# Design review: a minibinder for a CopG domain protein

The target is Ribbon-helix-helix protein CopG domain-containing protein.

Target sequence: MELLWQRPRRKTLVDWPEDVDTRLDVLVRAAAAAGEQTSRSQVLAALVTAAEVRPAVIAELLHTYRQMHADALEADNTRDDLPSVRSPGRTRAKR

Starting binder sequence: SLSPEVKEKIKKIVKEMEEVIDKMEEVIHKGVGSPEYQELRKELQRKLRELVQIKREAGRENPREIKAFLRQLAAGASSLTQMILLQVLAQ

Folding the sequences together gives this model.
């Protein structure tokens, strides 16, 4: 029996507001607080899989999102009560 | 502290919002632009505005308690209701 995460993979580029991107990092930090080591991709896949596939719910989610004020995510995005996730990246510009 | 009457009023409004969403699902086949769907969307917006007003009134005396209560409700809610409650918290 094959599990969902074992299915063929496809890479997808997303283009979204920086505050939404930061919120994905905050979700990874929330997983770390629960003892889960994970990635942005895995958290996003879990959220998409969990989403309600009801047309009216999706329509109203989009409507609500499109009306959110620019600072709607600020409180969650500036939390310092979740563990930091160490950045693994190193910039190649450092030689 | 935050009165039980305020808490029950908020819970009632959230339950009513979820009932409106269920009705929207019943009529979505007519399209988002249909009069029936648009009427329900206006009703949902009225519920959102009502929650904002309660949050502002309760926040004058109990700002931490009203925010904590709304976050508690959001944690147990569907994704759409949670997003709406986040919008209420932001205002």
């Amino acid at each position: 029996m094959e599990l969902l995460w074992q299915r063929p993979r496809r890479k997808t580029l997303v283009d979204w507001p920086e505050d939404v991107d930061t919120r994905l990092d905050v979700l990874v930090r929330a997983a770390a607080a629960a003892g889960e080591q994970t990635s942005r991709s895995q958290v996003l896949a879990a959220l998409v899989t969990a989403a309600e596939v009801r047309p009216a719910v999706i329509a109203e989610l989009l409507h609500t999102y499109r009306q959110m004020h620019a600072d709607a995510l600020e409180a969650d995005n500036t939390r310092d009560d979740l563990p930091s996730v160490r950045s693994p990246g190193r910039t190649r510009a450092k030689r | 502290s935050l009165s039980p009457e305020v808490k029950e009023k908020i819970k009632k409004i959230v339950k009513e919002m979820e009932e409106v969403i269920d009705k929207m699902e019943e009529v979505i086949h007519k399209g988002v632009g249909s009069p029936e769907y648009q009427e329900l969307r206006k009703e949902l917006q009225r519920k959102l505005r009502e929650l904002v007003q309660i949050k502002r009134e309760a926040g004058r005396e109990n700002p931490r308690e009203i925010k904590a209560f709304l976050r508690q409700l959001a944690a147990g809610a569907s994704s759409l209701t949670q997003m709406i409650l986040l919008q209420v918290l932001a205002q």

Nothing here has been measured: all structures and effects on binding are a model's predictions.

## 1. p.Ser79Pro and p.Gln87Tyr

Together, the binder mutations p.Ser79Pro and p.Gln87Tyr are predicted to strengthen binding, and this variant replaces the starting design as the incumbent. Both lie in helix 4. Position 79 stays peripheral, while Tyr87 lies against target Thr64 and Gln67, which glutamine only grazed. The broad ring may supply useful packing, but neither mutation is tested alone.

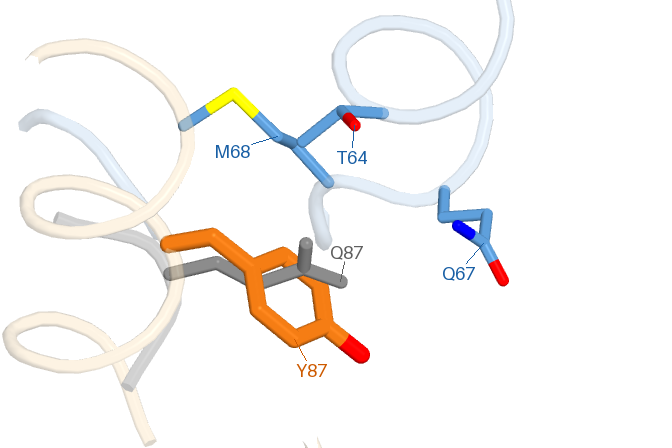
Binder p.Gln87Tyr beside target Thr64, Gln67 and Met68, with the old side chain gray, the new orange and target residues blue. Only one of the repeated predictions is pictured each time, with dashes for its possible hydrogen bonds; a bond that most other predictions lack is treated as absent in the text.

## 2. p.Met83Leu

Predicted affinity increases with p.Met83Leu, which is carried forward. This helix 4 side chain keeps its contacts with target Leu61, Thr64 and Tyr65 and adds Met68, although binder Tyr87 leaves target Thr64. Leucine, branched and less flexible than methionine, may fit this largely nonpolar patch more snugly.

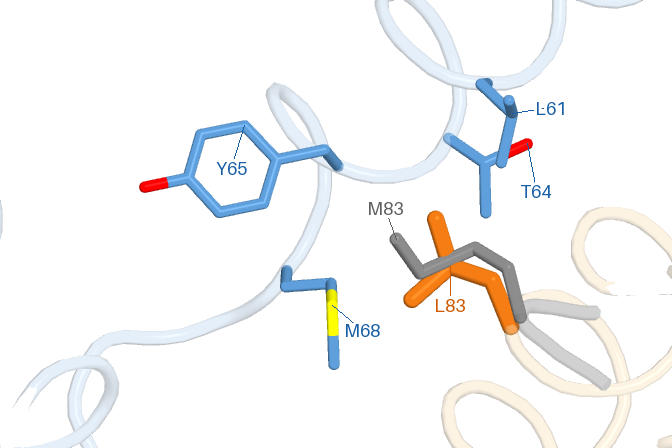
Binder p.Met83Leu among target Leu61, Thr64, Tyr65 and Met68.

## 3. p.Ile28Trp

The helix 1 mutation p.Ile28Trp is predicted to be tolerated, without a gain, so the incumbent stays. Isoleucine rests on target Pro55 and Ala56, whereas tryptophan meets only Pro55, and binder Asp22 loses its salt bridge to target Arg54. There seems to be room for bulk here, but little reward.

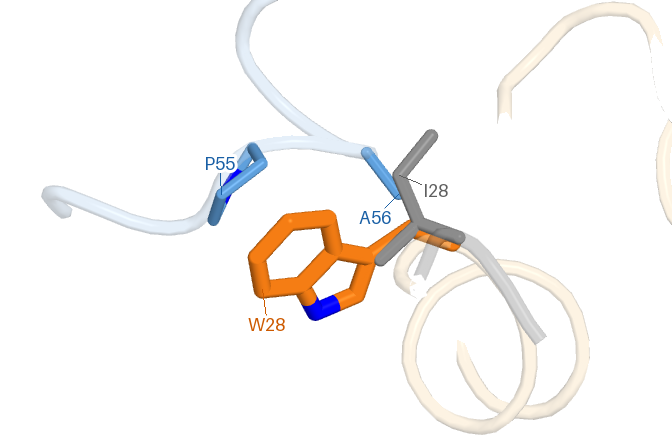
Binder p.Ile28Trp beside target Pro55 and Ala56.

## 4. p.Tyr37Phe

With p.Tyr37Phe, the design is far less likely to bind, by the model, and is set aside. Tyr37, in helix 2, both packs against target Glu60 and hydrogen-bonds to it. Phenylalanine lacks only the hydroxyl, which suggests that this bond matters, although the variant has no reliable placement to inspect.

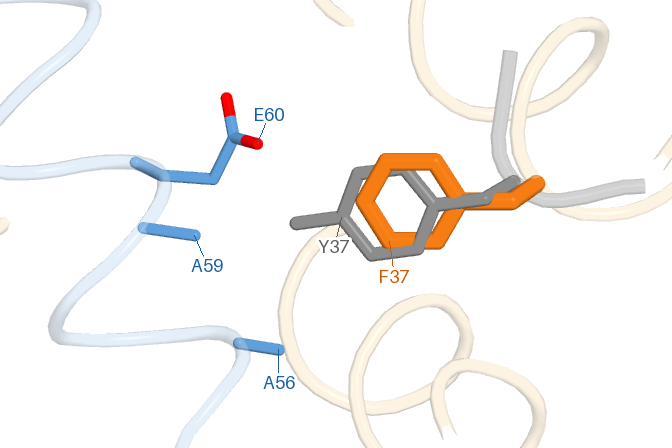
Binder p.Tyr37Phe overlaid on the incumbent's pose, near target Ala56, Ala59 and Glu60.

## 5. p.Leu83Phe

The mutation p.Leu83Phe is predicted to weaken binding greatly, so leucine stays. The ring touches the same target residues, Leu61, Thr64, Tyr65 and Met68, but nearby binder Leu86 loses target Met68 and Leu73. The larger side chain may keep helix 4 from seating properly.

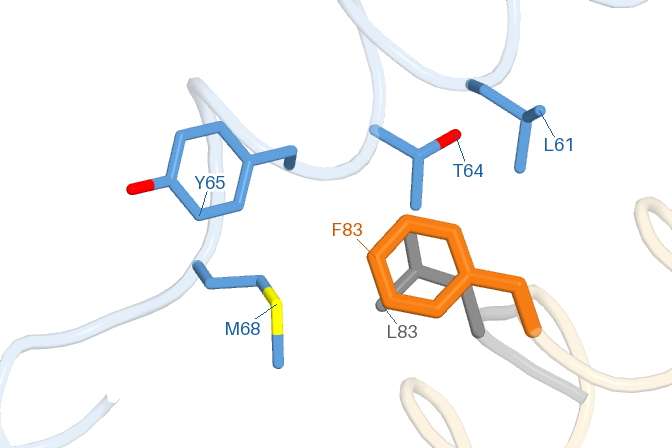
Binder p.Leu83Phe among target Leu61, Thr64, Tyr65 and Met68.

## 6. p.Ile21His and p.Leu83Asp

Combining p.Ile21His with p.Leu83Asp is predicted to be severely damaging, and neither is kept. The model cannot place this variant with confidence. Binder Ile21, in helix 1, only skims target Arg54, Ala56 and Val57, while Leu83 occupies the nonpolar patch. Burying a carboxylate there would probably be costly, though the histidine may contribute too.

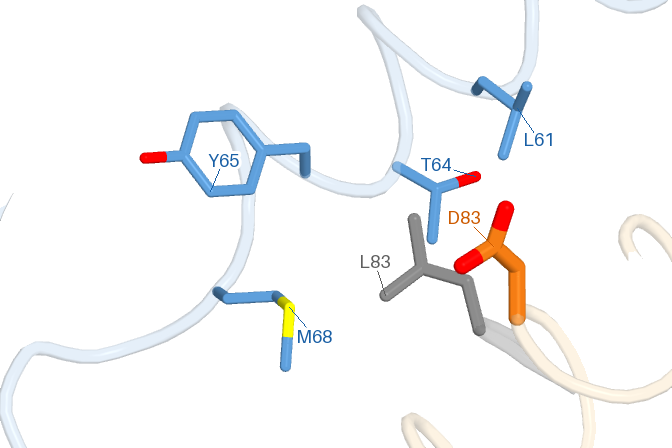
Binder p.Leu83Asp overlaid on the incumbent's pose, among target Leu61, Thr64, Tyr65 and Met68.

## 7. p.Met24Trp and p.Leu80Val

The variant carrying p.Met24Trp and p.Leu80Val is predicted to bind far worse and is dropped. In the incumbent, Met24 of helix 1 rests against target Glu60, and Leu80 of helix 4 against target Val57, Glu60 and Leu61. Tryptophan could crowd this region and valine could leave a gap, but no dependable complex emerges to support either explanation.

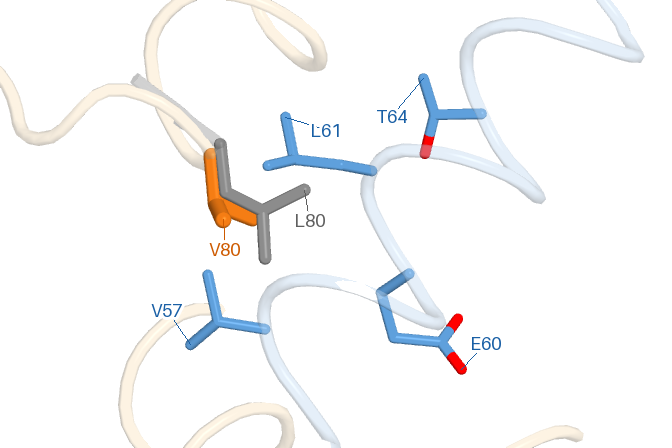
Binder p.Leu80Val overlaid on the incumbent's pose, near target Val57, Glu60, Leu61 and Thr64.

## 8. p.Ile84Glu

Predicted affinity decreases sharply with p.Ile84Glu, leaving the incumbent in place. Ile84, in helix 4, only brushes target Thr64, so its contacts do not explain why the variant lacks a convincing bound position. A new negative charge near target Glu60 is one possible cause.

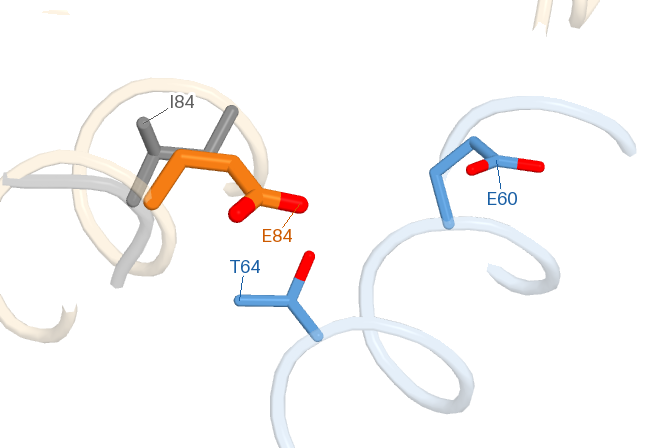
Binder p.Ile84Glu overlaid on the incumbent's pose, near target Glu60 and Thr64.

## 9. p.Glu25Leu and p.Tyr87Thr

The pair p.Glu25Leu and p.Tyr87Thr is predicted to be highly damaging and is discarded. Binder Glu25, in helix 1, lies against target Arg54 and Ala56 and hydrogen-bonds to the Ala56 backbone, which a leucine side chain cannot do. Threonine may be too short to replace Tyr87 against target Gln67 and Met68. Either loss could matter, and the variant's placement is uncertain.

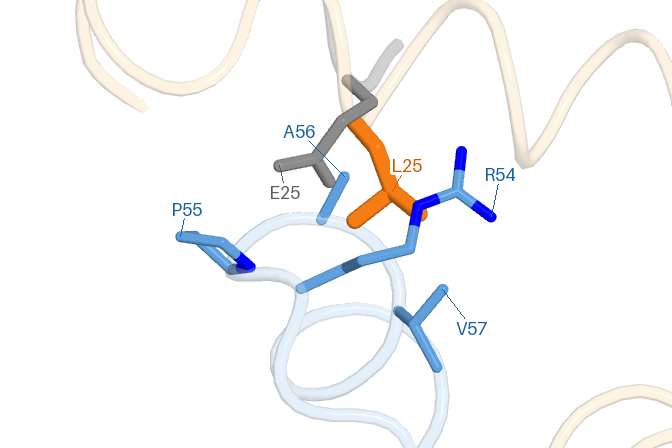
Binder p.Glu25Leu overlaid on the incumbent's pose, near target Arg54, Pro55, Ala56 and Val57.

## 10. p.Ile28Trp and p.Leu48Lys

Combining p.Ile28Trp with p.Leu48Lys is predicted to be advantageous, and both enter the incumbent. In helix 2, Leu48 had no lasting target contact, whereas the long, amine-tipped lysine hydrogen-bonds to target Thr64 and Gln67. Trp28 covers target Pro55 and Ala56, and the salt bridge to target Arg54 passes from binder Asp22 to Glu25. Since tryptophan alone makes little difference in variant 3, lysine probably drives the gain, perhaps with its help.

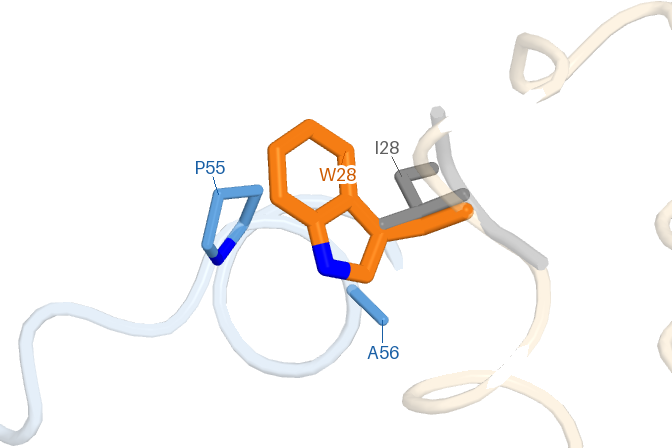
Binder p.Ile28Trp beside target Pro55 and Ala56.

## 11. p.Leu86Met and p.Tyr87Gln

Together, p.Leu86Met and p.Tyr87Gln are predicted to weaken binding greatly, so the incumbent stands. Binder position 86 keeps target Met68 but trades Asp76 for Arg23. Gln87 meets target Thr64 instead of Gln67 and Met68. These more flexible side chains may hold the end of helix 4 less firmly, though their effects cannot be separated.

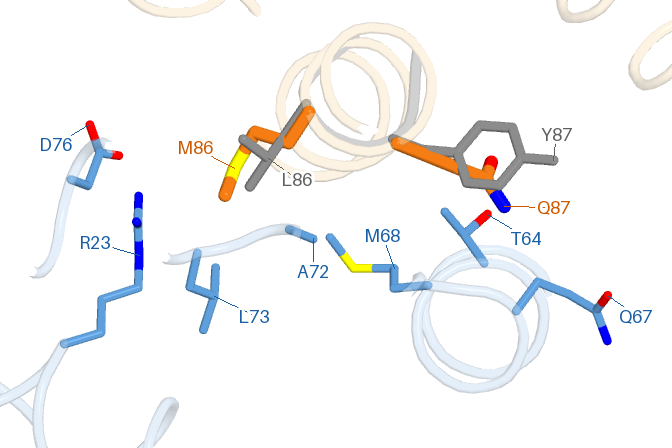
Binder p.Leu86Met and p.Tyr87Gln near target Arg23, Thr64, Gln67, Met68 and Asp76.

## 12. p.Gly59Ala

Predicted affinity is essentially unchanged by p.Gly59Ala, which is not adopted. Alanine generally suits a helix better than glycine, but neither residue at this helix 2 position engages the target consistently.

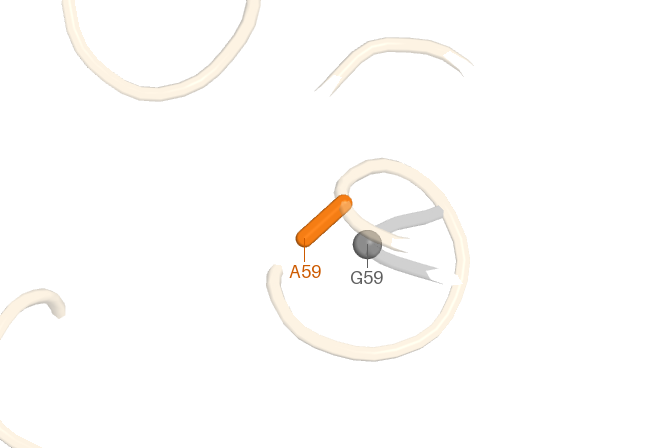
Binder p.Gly59Ala, with no target residue close enough to draw.

## 13. p.Trp28Ile and p.Tyr87Asn

With p.Trp28Ile and p.Tyr87Asn, the design is predicted to bind far worse, and neither is retained. Ile28 still covers target Pro55 and Ala56. Asn87 keeps target Met68 but loses Gln67, while hydrogen bonds from binder Gln45 to target Gln67 and from binder Lys48 to target Thr64 disappear. The tyrosine may support this polar network, although the reversion could share responsibility.

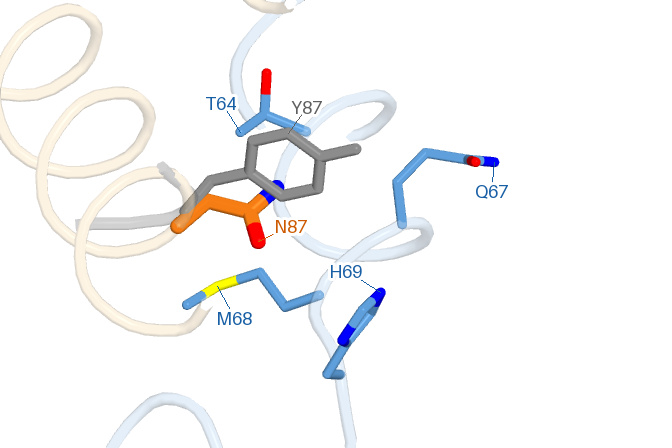
Binder p.Tyr87Asn near target Thr64, Gln67, Met68 and His69.

## 14. p.Gln45Asp

The helix 2 mutation p.Gln45Asp is predicted to strengthen binding and joins the incumbent. Aspartate hydrogen-bonds to target Gln67, as glutamine did, and also to His63. Its compact carboxylate appears well placed to accept bonds from both.

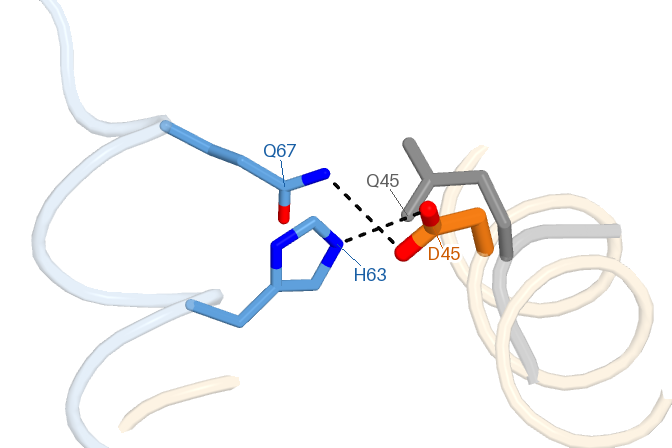
Binder p.Gln45Asp beside target His63 and Gln67.

## 15. p.Glu25Tyr

Predicted affinity decreases with p.Glu25Tyr, so glutamate remains. The ring lies against target Arg54, Ala56 and Val57, but the salt bridge to Arg54 is gone. Added packing apparently fails to repay the lost charge pairing.

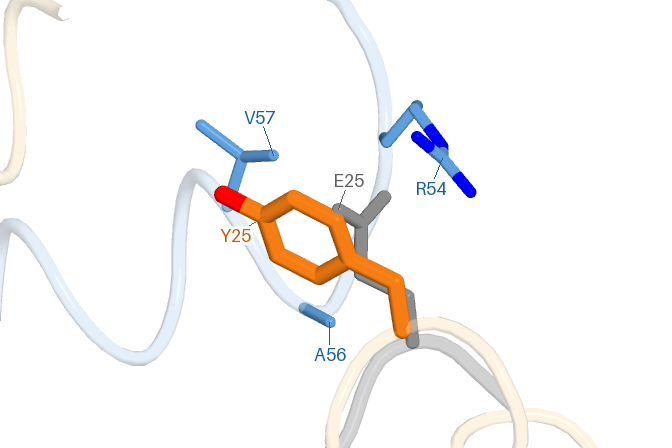
Binder p.Glu25Tyr beside target Arg54, Ala56 and Val57.

## 16. p.Leu86Glu

The p.Leu86Glu variant is less likely to bind, by the model, and is not kept. Leucine nestles against target Met68, Leu73 and Asp76. Glutamate gives up that packing and brings a negative charge close to Asp76, which probably repels it.

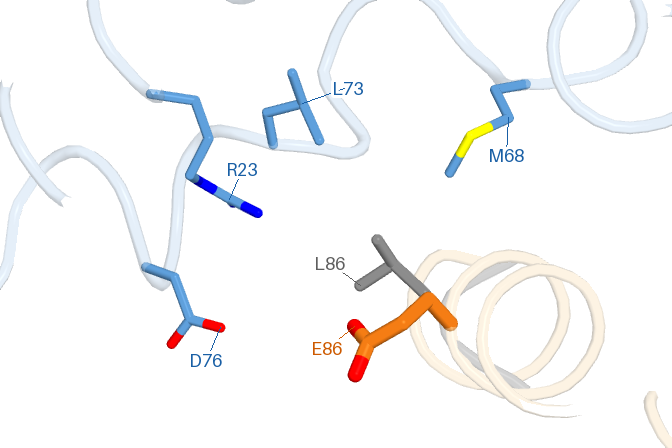
Binder p.Leu86Glu near target Arg23, Met68, Leu73 and Asp76.

## 17. p.Trp28Val and p.Tyr87Asn

The pair p.Trp28Val and p.Tyr87Asn is predicted to be severely damaging, and the incumbent holds. Val28 retains target Pro55 and Ala56. Asn87 touches target Met68 and hydrogen-bonds to the backbone of Gln67 and His69, but the ring's packing on Gln67 is lost. Binder Asp45 also loses target Gln67, and binder Leu86 loses target Asp76. The new backbone bonds seem insufficient compensation.

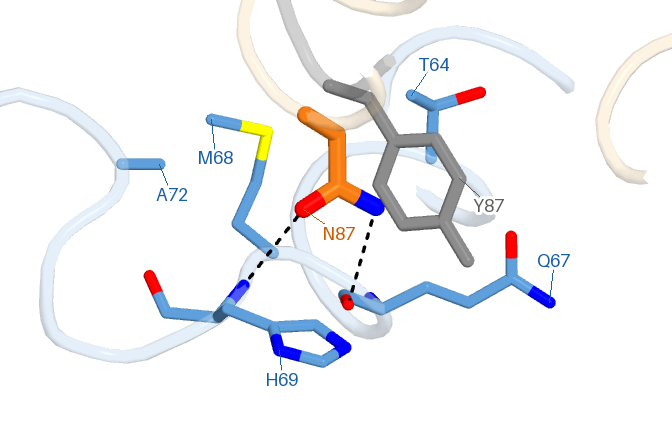
Binder p.Tyr87Asn near target Thr64, Gln67, Met68, His69 and Ala72.

## 18. p.Trp28Ile and p.Tyr87Asn

Now with binder Asp45 present, p.Trp28Ile and p.Tyr87Asn are predicted to weaken binding greatly and are rejected. Both positions make the same contacts as in variant 17, and Asp45 again loses target Gln67. Every variant that removes Tyr87 fares far worse, which points to the ring, but each also carries another mutation.

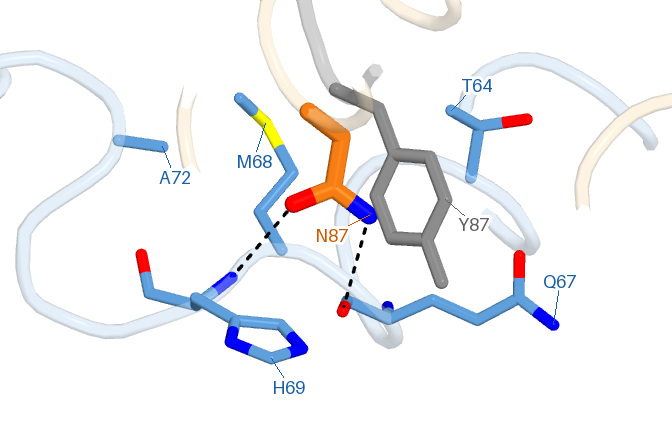
Binder p.Tyr87Asn near target Thr64, Gln67, Met68, His69 and Ala72.

## What the target wants from a binder

Variant 14 is the best overall and is predicted to bind far better than the start. It carries p.Ile28Trp, p.Gln45Asp, p.Leu48Lys, p.Ser79Pro, p.Met83Leu and p.Gln87Tyr.

Final binder sequence: SLSPEVKEKIKKIVKEMEEVIDKMEEVWHKGVGSPEYQELRKELDRKKRELVQIKREAGRENPREIKAFLRQLAAGASPLTQLILLYVLAQ

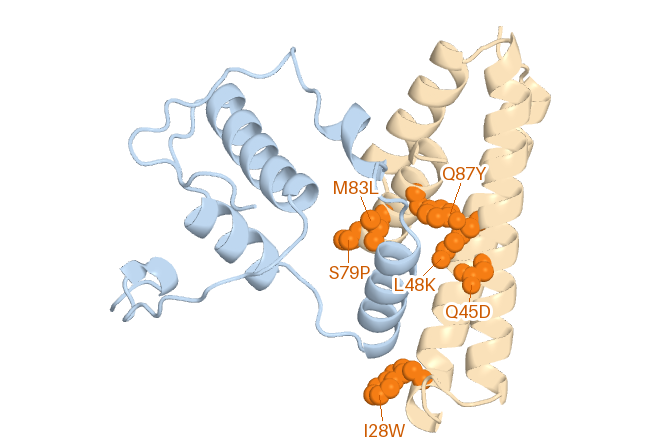
The final complex, with the target pale blue, the binder pale orange and side chains that differ from the start as orange spheres.

On helix 4, the predictions favor closely fitted hydrophobic packing: Leu80 against target Glu60 and Leu61, Leu83 against target Leu61, Thr64, Tyr65 and Met68, Leu86 against target Met68, Leu73 and Asp76, and probably the Tyr87 ring over target Gln67 and Met68.

On helix 2, they favor hydrogen-bonding side chains: Tyr37 for target Glu60, Asp45 for target His63 and Gln67, and Lys48 for target Thr64 and Gln67. On helix 1, they favor acidic Glu25 opposite target Arg54 and accommodate bulky Trp28 over target Pro55 and Ala56. Binder Arg41 and Arg71 form salt bridges to target Glu60 and Asp76, respectively, though neither is varied.

The predictions argue against removing the hydroxyl at binder position 37, placing an aromatic ring at 25 or 83, and introducing negative charge at 84, 86 or, less certainly, 83.